# Tuning a minibinder against a Saliniramus acetyltransferase

The target is a GNAT-family acetyltransferase from Saliniramus.

Target sequence: MSVIRPVRDGDAQDLFGLLTLCFAEYPGCFTDPHDDLPDLLRPASHAAENGIDFFVIEDDGGRVCASIAMDNPAPQTIEIHRLYVRPDCRGRGLARMLVDHVETRARAAGATRIILWSDTRFENAHALYEKRGYVRAPQARELGDVSGSVEWFFDKKL

Starting binder: RRASLSIMERFVKAIFDYFRGYRDDPELGREYAPILLQNFERMYEKGIISEEVYEELREFLESFQ

Predicted structure:
């Protein structure tokens, strides 16, 4: 049974592995030890320090297999971050469950809008968001990171 | 004399610790090891990790197989 829970600092190992496996599927996407590790070595503490709500799902063996984070970058606006599903756990609706969780929390908090930026290479994530009523804007941003990431902006009115 | 691990030492340790967790599920470990090896080779080629770090990760993941 899939249960969404808040992240713990003890999840660091599983989250780093989750991120690394998800990025390894896309040629040119890399975990960056300098940029990603500091946040993920203390994920609950980092989230608390930065006003982030960070949630995970465990597999049947107690390992973290999916994640999502959210913060509030502007009044009545929620932003999604860190939506990942471990490759062997896909096809079970976990990403949908996590996005639903954020949408429920966003509505309860009085948000009128959810936004996100998604790497142009993450086509399955784009399809998920579009099926759920997120609209891709024409603007893109270049991150200048080790992965050469370019991201699409997605927006959903609640 | 307590020294913090460098960022690269922490990266290597995190991979070792994570992959050891698949010791009791060797089918998943065997499935994931080639994917990670290819990714780490690309990271080395782009200078994200040093040759020494890459060799250590490679030896570990190959021995898991």
């Amino acid at each position: 049974m899939s249960v969404i829970r808040p992240v713990r600092d003890g999840d660091a190992q599983d989250l780093f592995g989750l991120l690394t496996l998800c990025f390894a599927e896309y040629p040119g996407c890399f975990t960056d030890p300098h940029d990603d590790l500091p946040d993920l070595l203390r994920p609950a503490s980092h989230a608390a320090e930065n006003g982030i709500d960070f949630f995970v799902i465990e597999d049947d063996g107690g390992r973290v297999c999916a994640s999502i984070a959210m913060d509030n970058p502007a009044p009545q606006t929620i932003e999604i971050h860190r939506l990942y599903v471990r490759p062997d756990c896909r096809g079970r609706g976990l990403a949908r469950m996590l996005v639903d969780h954020v949408e429920t929390r966003a509505r309860a908090a009085g948000a009128t809008r959810i936004i996100l930026w998604s790497d142009t290479r993450f086509e399955n994530a784009h399809a998920l968001y579009e099926k759920r009523g997120y609209v891709r804007a024409p603007q893109a941003r270049e991150l200048g990171d080790v992965s050469g990431s370019v991201e699409w902006f997605f927006d959903k009115k609640l | 004399r307590r020294a913090s691990l460098s960022i690269m030492e922490r990266f290597v340790k995190a991979i070792f610790d994570y992959f050891r967790g698949y010791r009791d599920d060797p089918e998943l470990g065997r499935e994931y090891a080639p994917i990670l090896l290819q990714n780490f080779e690309r990271m080395y080629e782009k200078g994200i990790i040093s040759e020494e770090v890459y060799e250590e990760l490679r030896e570990f993941l190959e021995s898991f197989q």

Every structure and effect described here comes from computational prediction, with no laboratory measurement.

## 1. Tyr32Phe

Problem: What does Tyr32Phe do in the binder's second helix?

Solution: The predicted effect is neutral, so the starting design remains the reference. Removing the hydroxyl costs two hydrogen bonds to target Asp88, but the ring still rests against target Leu21 and Asp88 and adds Arg86. Those bonds appear dispensable.

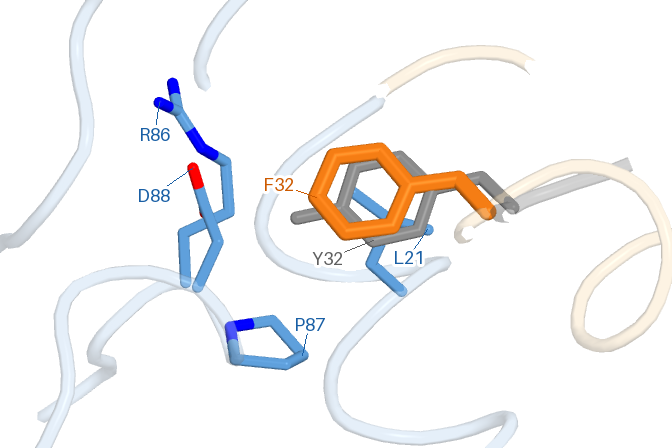
Tyr32Phe, with the old side chain gray, the new one orange, and target Leu21, Arg86, Pro87 and Asp88 blue. Throughout, dashed lines are the polar contacts of just the one model drawn; the description keeps to bonds found in a majority of the models.

## 2. Ile15Val + Tyr18Trp + Ile35Ala

Problem: How does the binder respond to Ile15Val + Tyr18Trp + Ile35Ala?

Solution: Predicted stability hardly moves, and the reference stays. Trp18 covers the same target residues as the tyrosine, while Val15 loses target Thr20 and Ala35 only grazes target Ala24. New contacts elsewhere, including binder Leu36 against Thr20, may compensate.

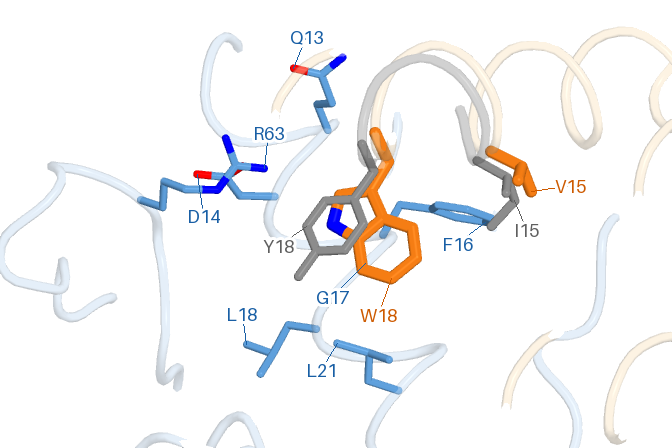
Tyr18Trp and Ile15Val with target Gln13, Asp14, Phe16, Gly17 and Leu21.

## 3. Phe11Met + Tyr22Leu + Tyr32Glu + Arg42Lys

Problem: What follows from Phe11Met + Tyr22Leu + Tyr32Glu + Arg42Lys?

Solution: The predicted effect is negative, and the set is dropped. The binder cannot be placed reliably. Losing the Phe11 ring from target Phe16, Pro33 and Leu37 could matter, as could repulsion between Glu32 and target Asp88.

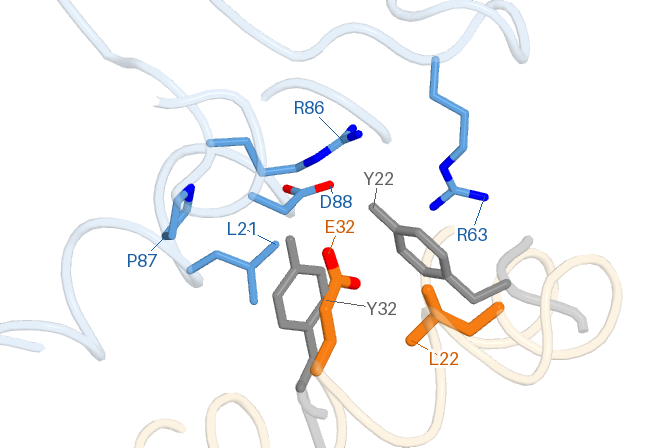
Tyr32Glu and Tyr22Leu with target Leu21, Arg63 and Asp88.

## 4. Arg2Val + Arg10Phe + Tyr32Phe

Problem: How does Arg2Val + Arg10Phe + Tyr32Phe fare?

Solution: It is predicted to stabilize the complex greatly and becomes the reference. In the first helix, Arg10 only skims target Leu41, whereas Phe10 lies against target Ala12, Gln13, Phe16 and Leu41, a largely hydrophobic patch suited to a ring. Binder position 2 makes no lasting contact either way, and Tyr32Phe alone is neutral. Covering the patch is a plausible explanation, though Arg10Phe is not tested separately.

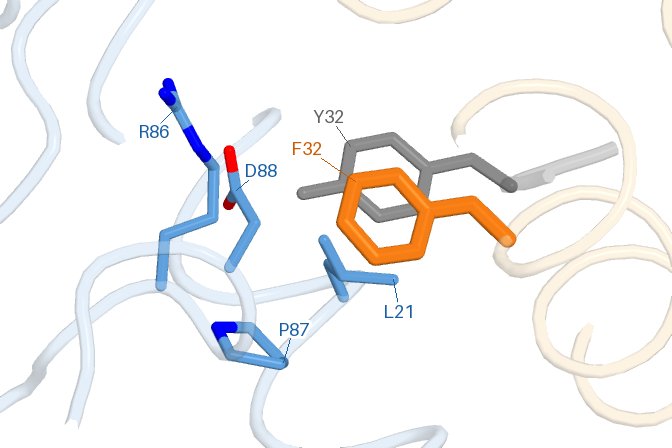
Tyr32Phe with target Leu21, Pro87 and Asp88.

## 5. Met8Gln + Tyr18Glu + Val53Ala

Problem: What happens with Met8Gln + Tyr18Glu + Val53Ala?

Solution: The predicted effect is strongly negative, leaving no dependable binding arrangement. In the reference, which stands, Met8 touches target Pro33, and Tyr18 sits against target Asp14 while hydrogen bonding to Arg86 and the Val64 backbone. Glutamate there may repel Asp14. Binder Val53, in the third helix, has no regular target partner.

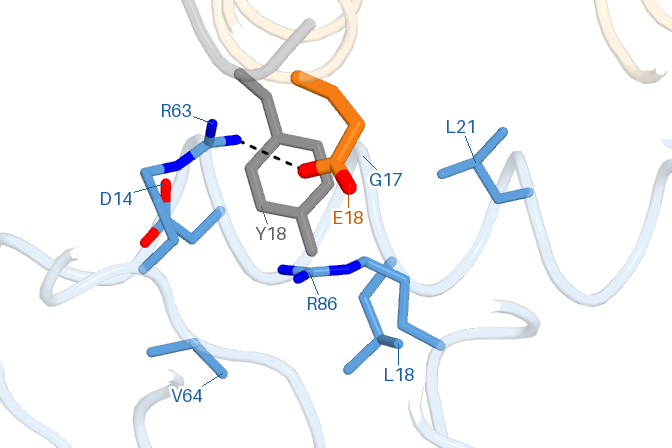
Tyr18Glu with target Asp14, Arg63, Val64 and Arg86.

## 6. Ile7Phe + Leu36Arg + Phe40Ala

Problem: What is the effect of Ile7Phe + Leu36Arg + Phe40Ala?

Solution: The trio is predicted to destabilize the complex severely and is discarded. The binder's placement becomes uncertain, leaving only the old contacts as clues. Ile7 nestles among six target residues, where a ring may not fit. Arg36 brings charge to a position facing target Leu21, and Ala40 removes a ring that meets target Thr20.

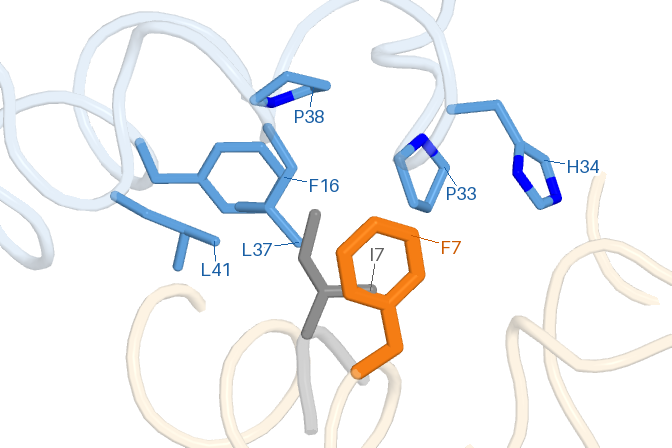
Ile7Phe with target Phe16, Pro33, His34, Leu37, Pro38 and Leu41.

## 7. Lys13Glu + Asn39Gln + Ile48Leu

Problem: Where does Lys13Glu + Asn39Gln + Ile48Leu lead?

Solution: The predicted effect is large and negative, so the reference holds. Lengthening binder residue 39 moves its hydrogen bond from the backbone of target Thr31 to that of Cys29. Leu48, in a loop, adds target Val146, and residue 13 stays peripheral. Binder Ile7, Phe11 and Tyr18 each lose an interaction, suggesting a shifted fit.

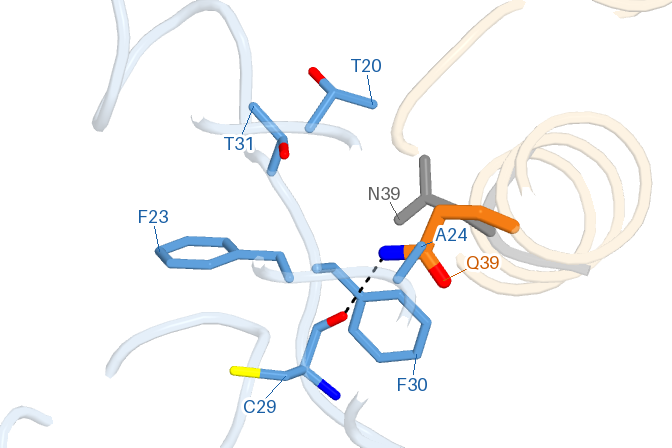
Asn39Gln with target Ala24, Cys29, Phe30 and Thr31.

## 8. Lys13Glu

Problem: What does Lys13Glu do alone?

Solution: Its predicted effect is positive, and it joins the reference. Both side chains merely brush target Gln13, so their contacts do not explain the gain. Step 7's loss therefore probably involves Asn39Gln, Ile48Leu or both.

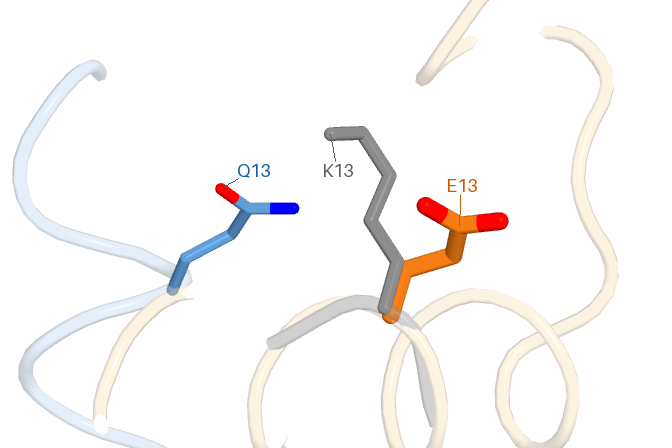
Lys13Glu with target Gln13.

## 9. Ala14Glu

Problem: How does the first helix respond to Ala14Glu?

Solution: The substitution is predicted to destabilize the complex sharply and is rejected. Alanine tucks against target Gln13 and Phe16. Glutamate hydrogen bonds to Gln13, but binder Phe10 loses target Ala12 and Gln13, and binder Ile7 loses Phe16. A larger, charged side chain seems to disturb its neighbors' packing.

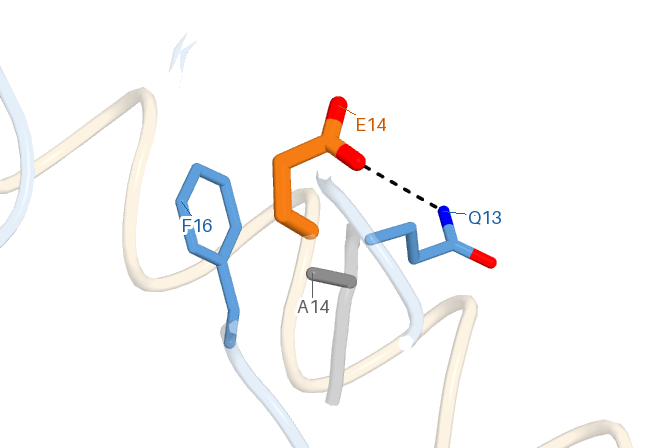
Ala14Glu with target Gln13 and Phe16.

## 10. Ile15Leu + Asn39Gln + Ile48Met

Problem: What comes of Ile15Leu + Asn39Gln + Ile48Met?

Solution: The predicted effect is negative, and nothing is kept. Leu15 gains target Phe16 and Gln39 gains target Phe30, while Met48 loses target Asp32. Binder Ile7 and Phe10 give up the same contacts as in step 9, which may outweigh the additions.

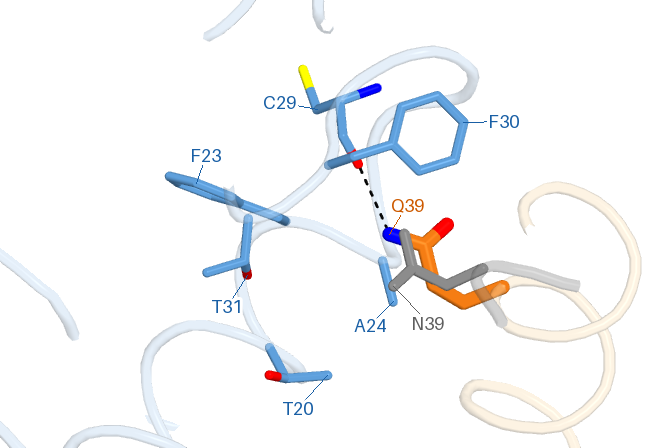
Asn39Gln with target Ala24, Cys29 and Phe30.

## 11. Met43Gln

Problem: What does Met43Gln change in the second helix?

Solution: The predicted effect is neutral, and the reference is retained. Glutamine leans on target Phe30 as methionine does, so this position apparently tolerates a polar group.

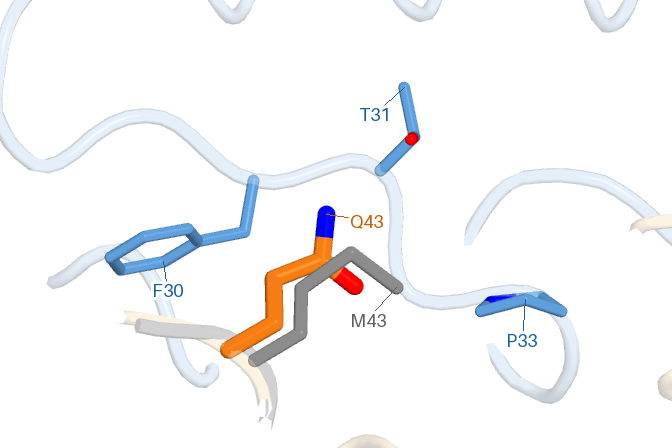
Met43Gln with target Phe30, Thr31 and Pro33.

## 12. Gly21Gln + Glu31Lys + Met43Gln + Gln65Leu

Problem: How does Gly21Gln + Glu31Lys + Met43Gln + Gln65Leu compare?

Solution: It is predicted to stabilize the complex, and all four substitutions enter the reference. Gln21 lightly touches target Asp59, Arg63 and Arg86, while neighboring binder Tyr22 gains a hydrogen bond to target Asp88. Binder residues 31 and 65 have no persistent target contact, and Met43Gln alone is neutral. Replacing glycine might firm up the first helix, but the cause is unresolved.

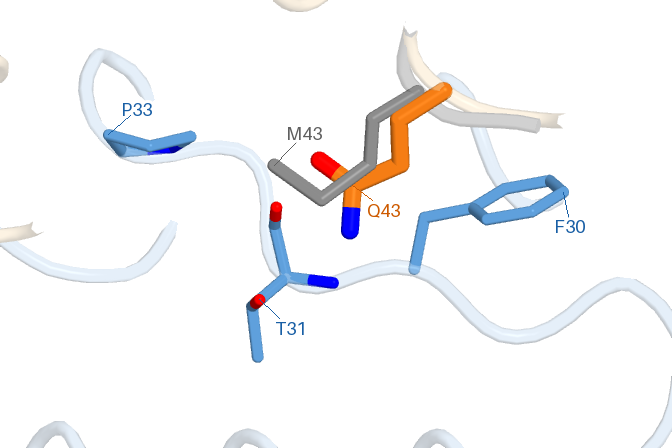
Met43Gln beside target Phe30, Thr31 and Pro33.

## 13. Phe10Asp + Glu13Asn + Ile15Val + Phe40Trp

Problem: What results from Phe10Asp + Glu13Asn + Ile15Val + Phe40Trp?

Solution: A strongly negative predicted effect rules out the set, and the modelled position is unreliable. Asp10 would put a charge on the hydrophobic patch around target Phe16 and Leu41. Binder residues 15 and 40, both previously against target Thr20, also change size, so several causes are possible.

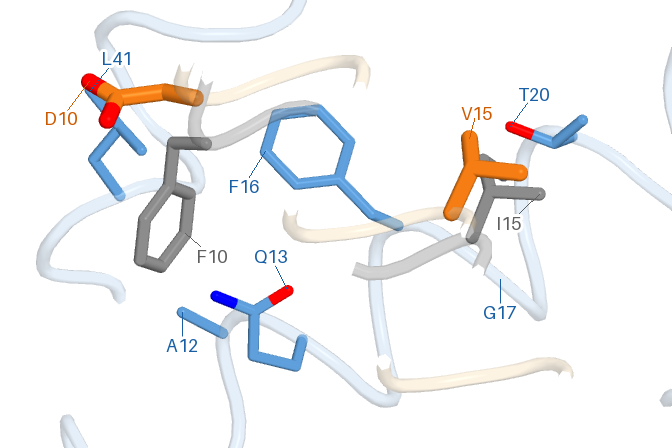
Phe10Asp and Ile15Val with target Ala12, Phe16, Thr20 and Leu41.

## 14. Phe11Tyr + Asp17Gln + Phe19Tyr + Phe40Leu

Problem: What does Phe11Tyr + Asp17Gln + Phe19Tyr + Phe40Leu do?

Solution: It is predicted to destabilize the complex greatly, leaving the reference in place. Tyr11 keeps the old ring's contacts and hydrogen bonds to target Thr31, though burying a hydroxyl can be costly. Gln17 loses the salt bridge to target Arg63, and Leu40 no longer reaches target Thr20. Any of these could contribute. Binder residue 19 makes no consistent target contact.

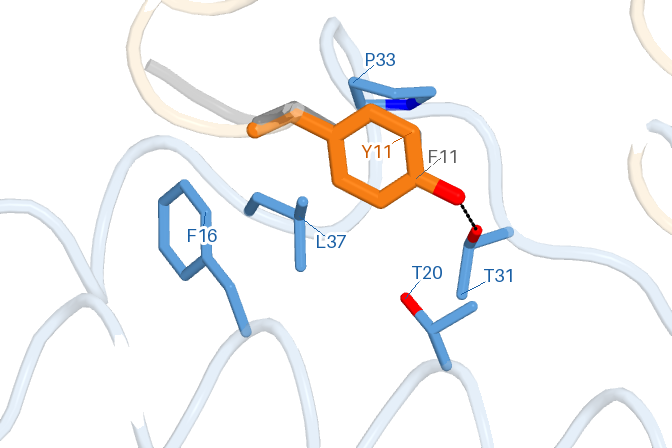
Phe11Tyr with target Phe16, Thr20, Thr31, Pro33 and Leu37.

## 15. Ala14Thr + Ile35Lys + Asn39Ser

Problem: How does Ala14Thr + Ile35Lys + Asn39Ser turn out?

Solution: The predicted effect is heavily negative, and the reference is unchanged. Thr14 and Lys35 keep their positions' contacts, but the shorter Ser39 loses the hydrogen bond to the backbone of target Cys29 and scarcely reaches Ala24 and Phe30. That may matter, as may threonine's lower helix propensity.

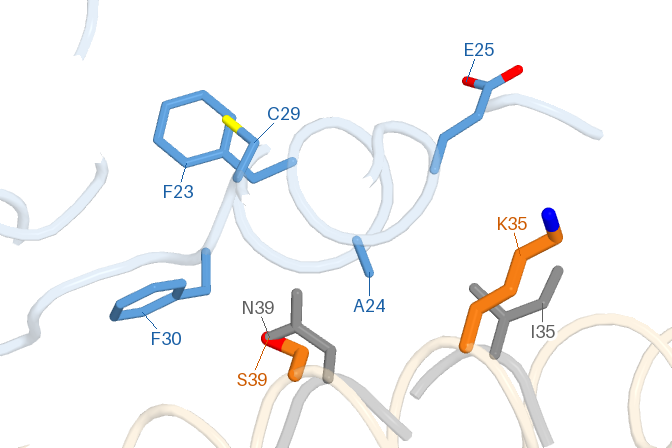
Asn39Ser and Ile35Lys with target Ala24, Cys29 and Phe30.

## 16. Arg42Gln

Problem: What is the effect of Arg42Gln in the second helix?

Solution: Predicted stability is about the same, so the reference keeps arginine. Both side chains lie against target Phe30, suggesting that this contact needs no positive charge.

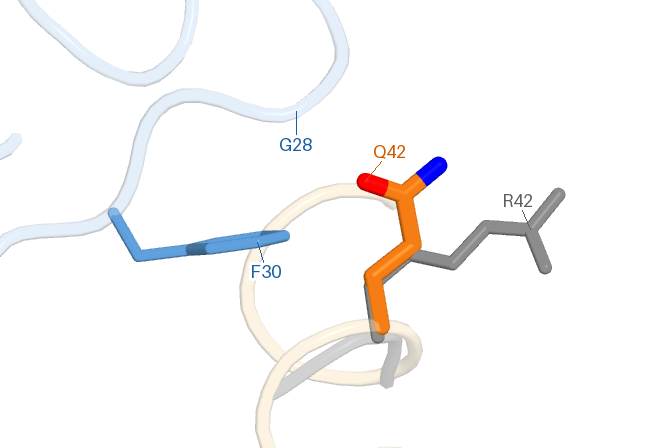
Arg42Gln with target Gly28 and Phe30.

## 17. Asp17Trp + Tyr18Leu + Leu28Asn

Problem: What happens with Asp17Trp + Tyr18Leu + Leu28Asn?

Solution: The predicted effect is positive, making this the reference. Trp17 gives up the salt bridge to target Arg63 but keeps the backbone hydrogen bond and lies against Arg63 and Gln13. It also replaces a like-charge encounter with target Asp14 by a hydrogen bond. Leu18 trades tyrosine's wider network for contact with target Gly17 and Leu21, while Asn28 largely withdraws from target Asp88. Relieved repulsion and new packing may outweigh the losses, although no substitution is isolated.

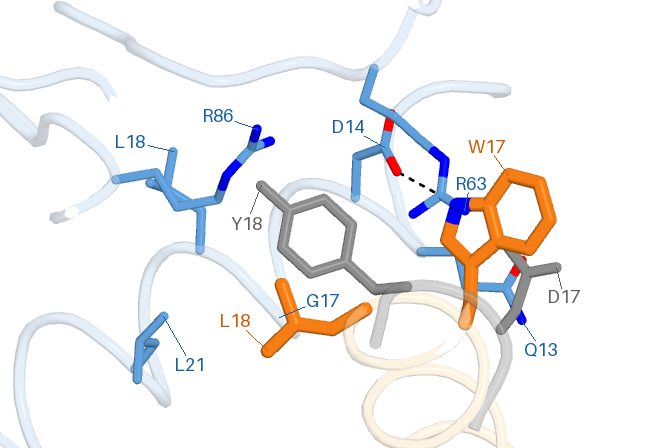
Tyr18Leu and Asp17Trp with target Gln13, Asp14, Gly17, Leu21 and Arg63.

## What this target wants

Step 17 gives the best design, with a confidently modelled interface and a large predicted improvement over the start.

Final binder: RVASLSIMEFFVEAIFWLFRQYRDDPENGRKFAPILLQNFERQYEKGIISEEVYEELREFLESFL

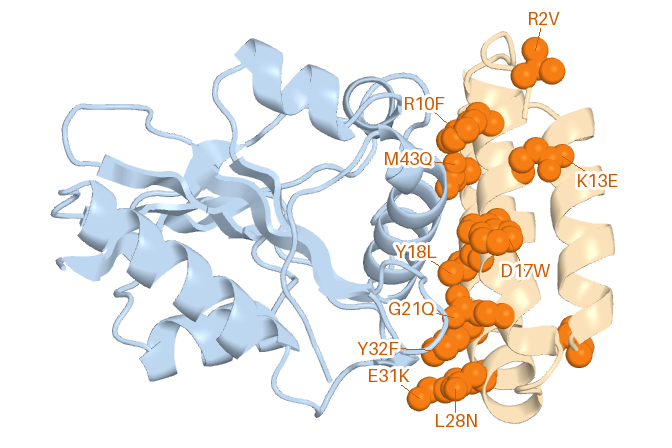
The final complex, with the target pale blue, the binder pale orange and side chains that differ from the start as orange spheres.

The predictions favor a hydrophobic face on the binder's first helix: Ile7, Phe10 and Phe11 around target Phe16, a small alanine at 14, and Ile15 against target Thr20. Farther along, Trp17 and Leu18 suit the surface spanning target Gln13 to Leu21, and Tyr22 hydrogen bonds to target Asp88.

On the second helix, they favor an aromatic residue at 32 and Leu36 over target Leu21, Phe40 against target Thr20, and Asn39 within hydrogen-bonding reach of the target backbone. Binder positions 42 and 43 accept glutamine beside target Phe30, which the loop residue Ile48 also covers.

The predictions disfavor glutamate at binder position 14. Less directly, since these substitutions come in groups, they argue against acidic residues at 10, 18 or 32, arginine at 36, and replacing Ile7, Phe11, Asn39 or Phe40. An added hydrogen bond does not guarantee a predicted gain, especially when packing around target Phe16 is lost.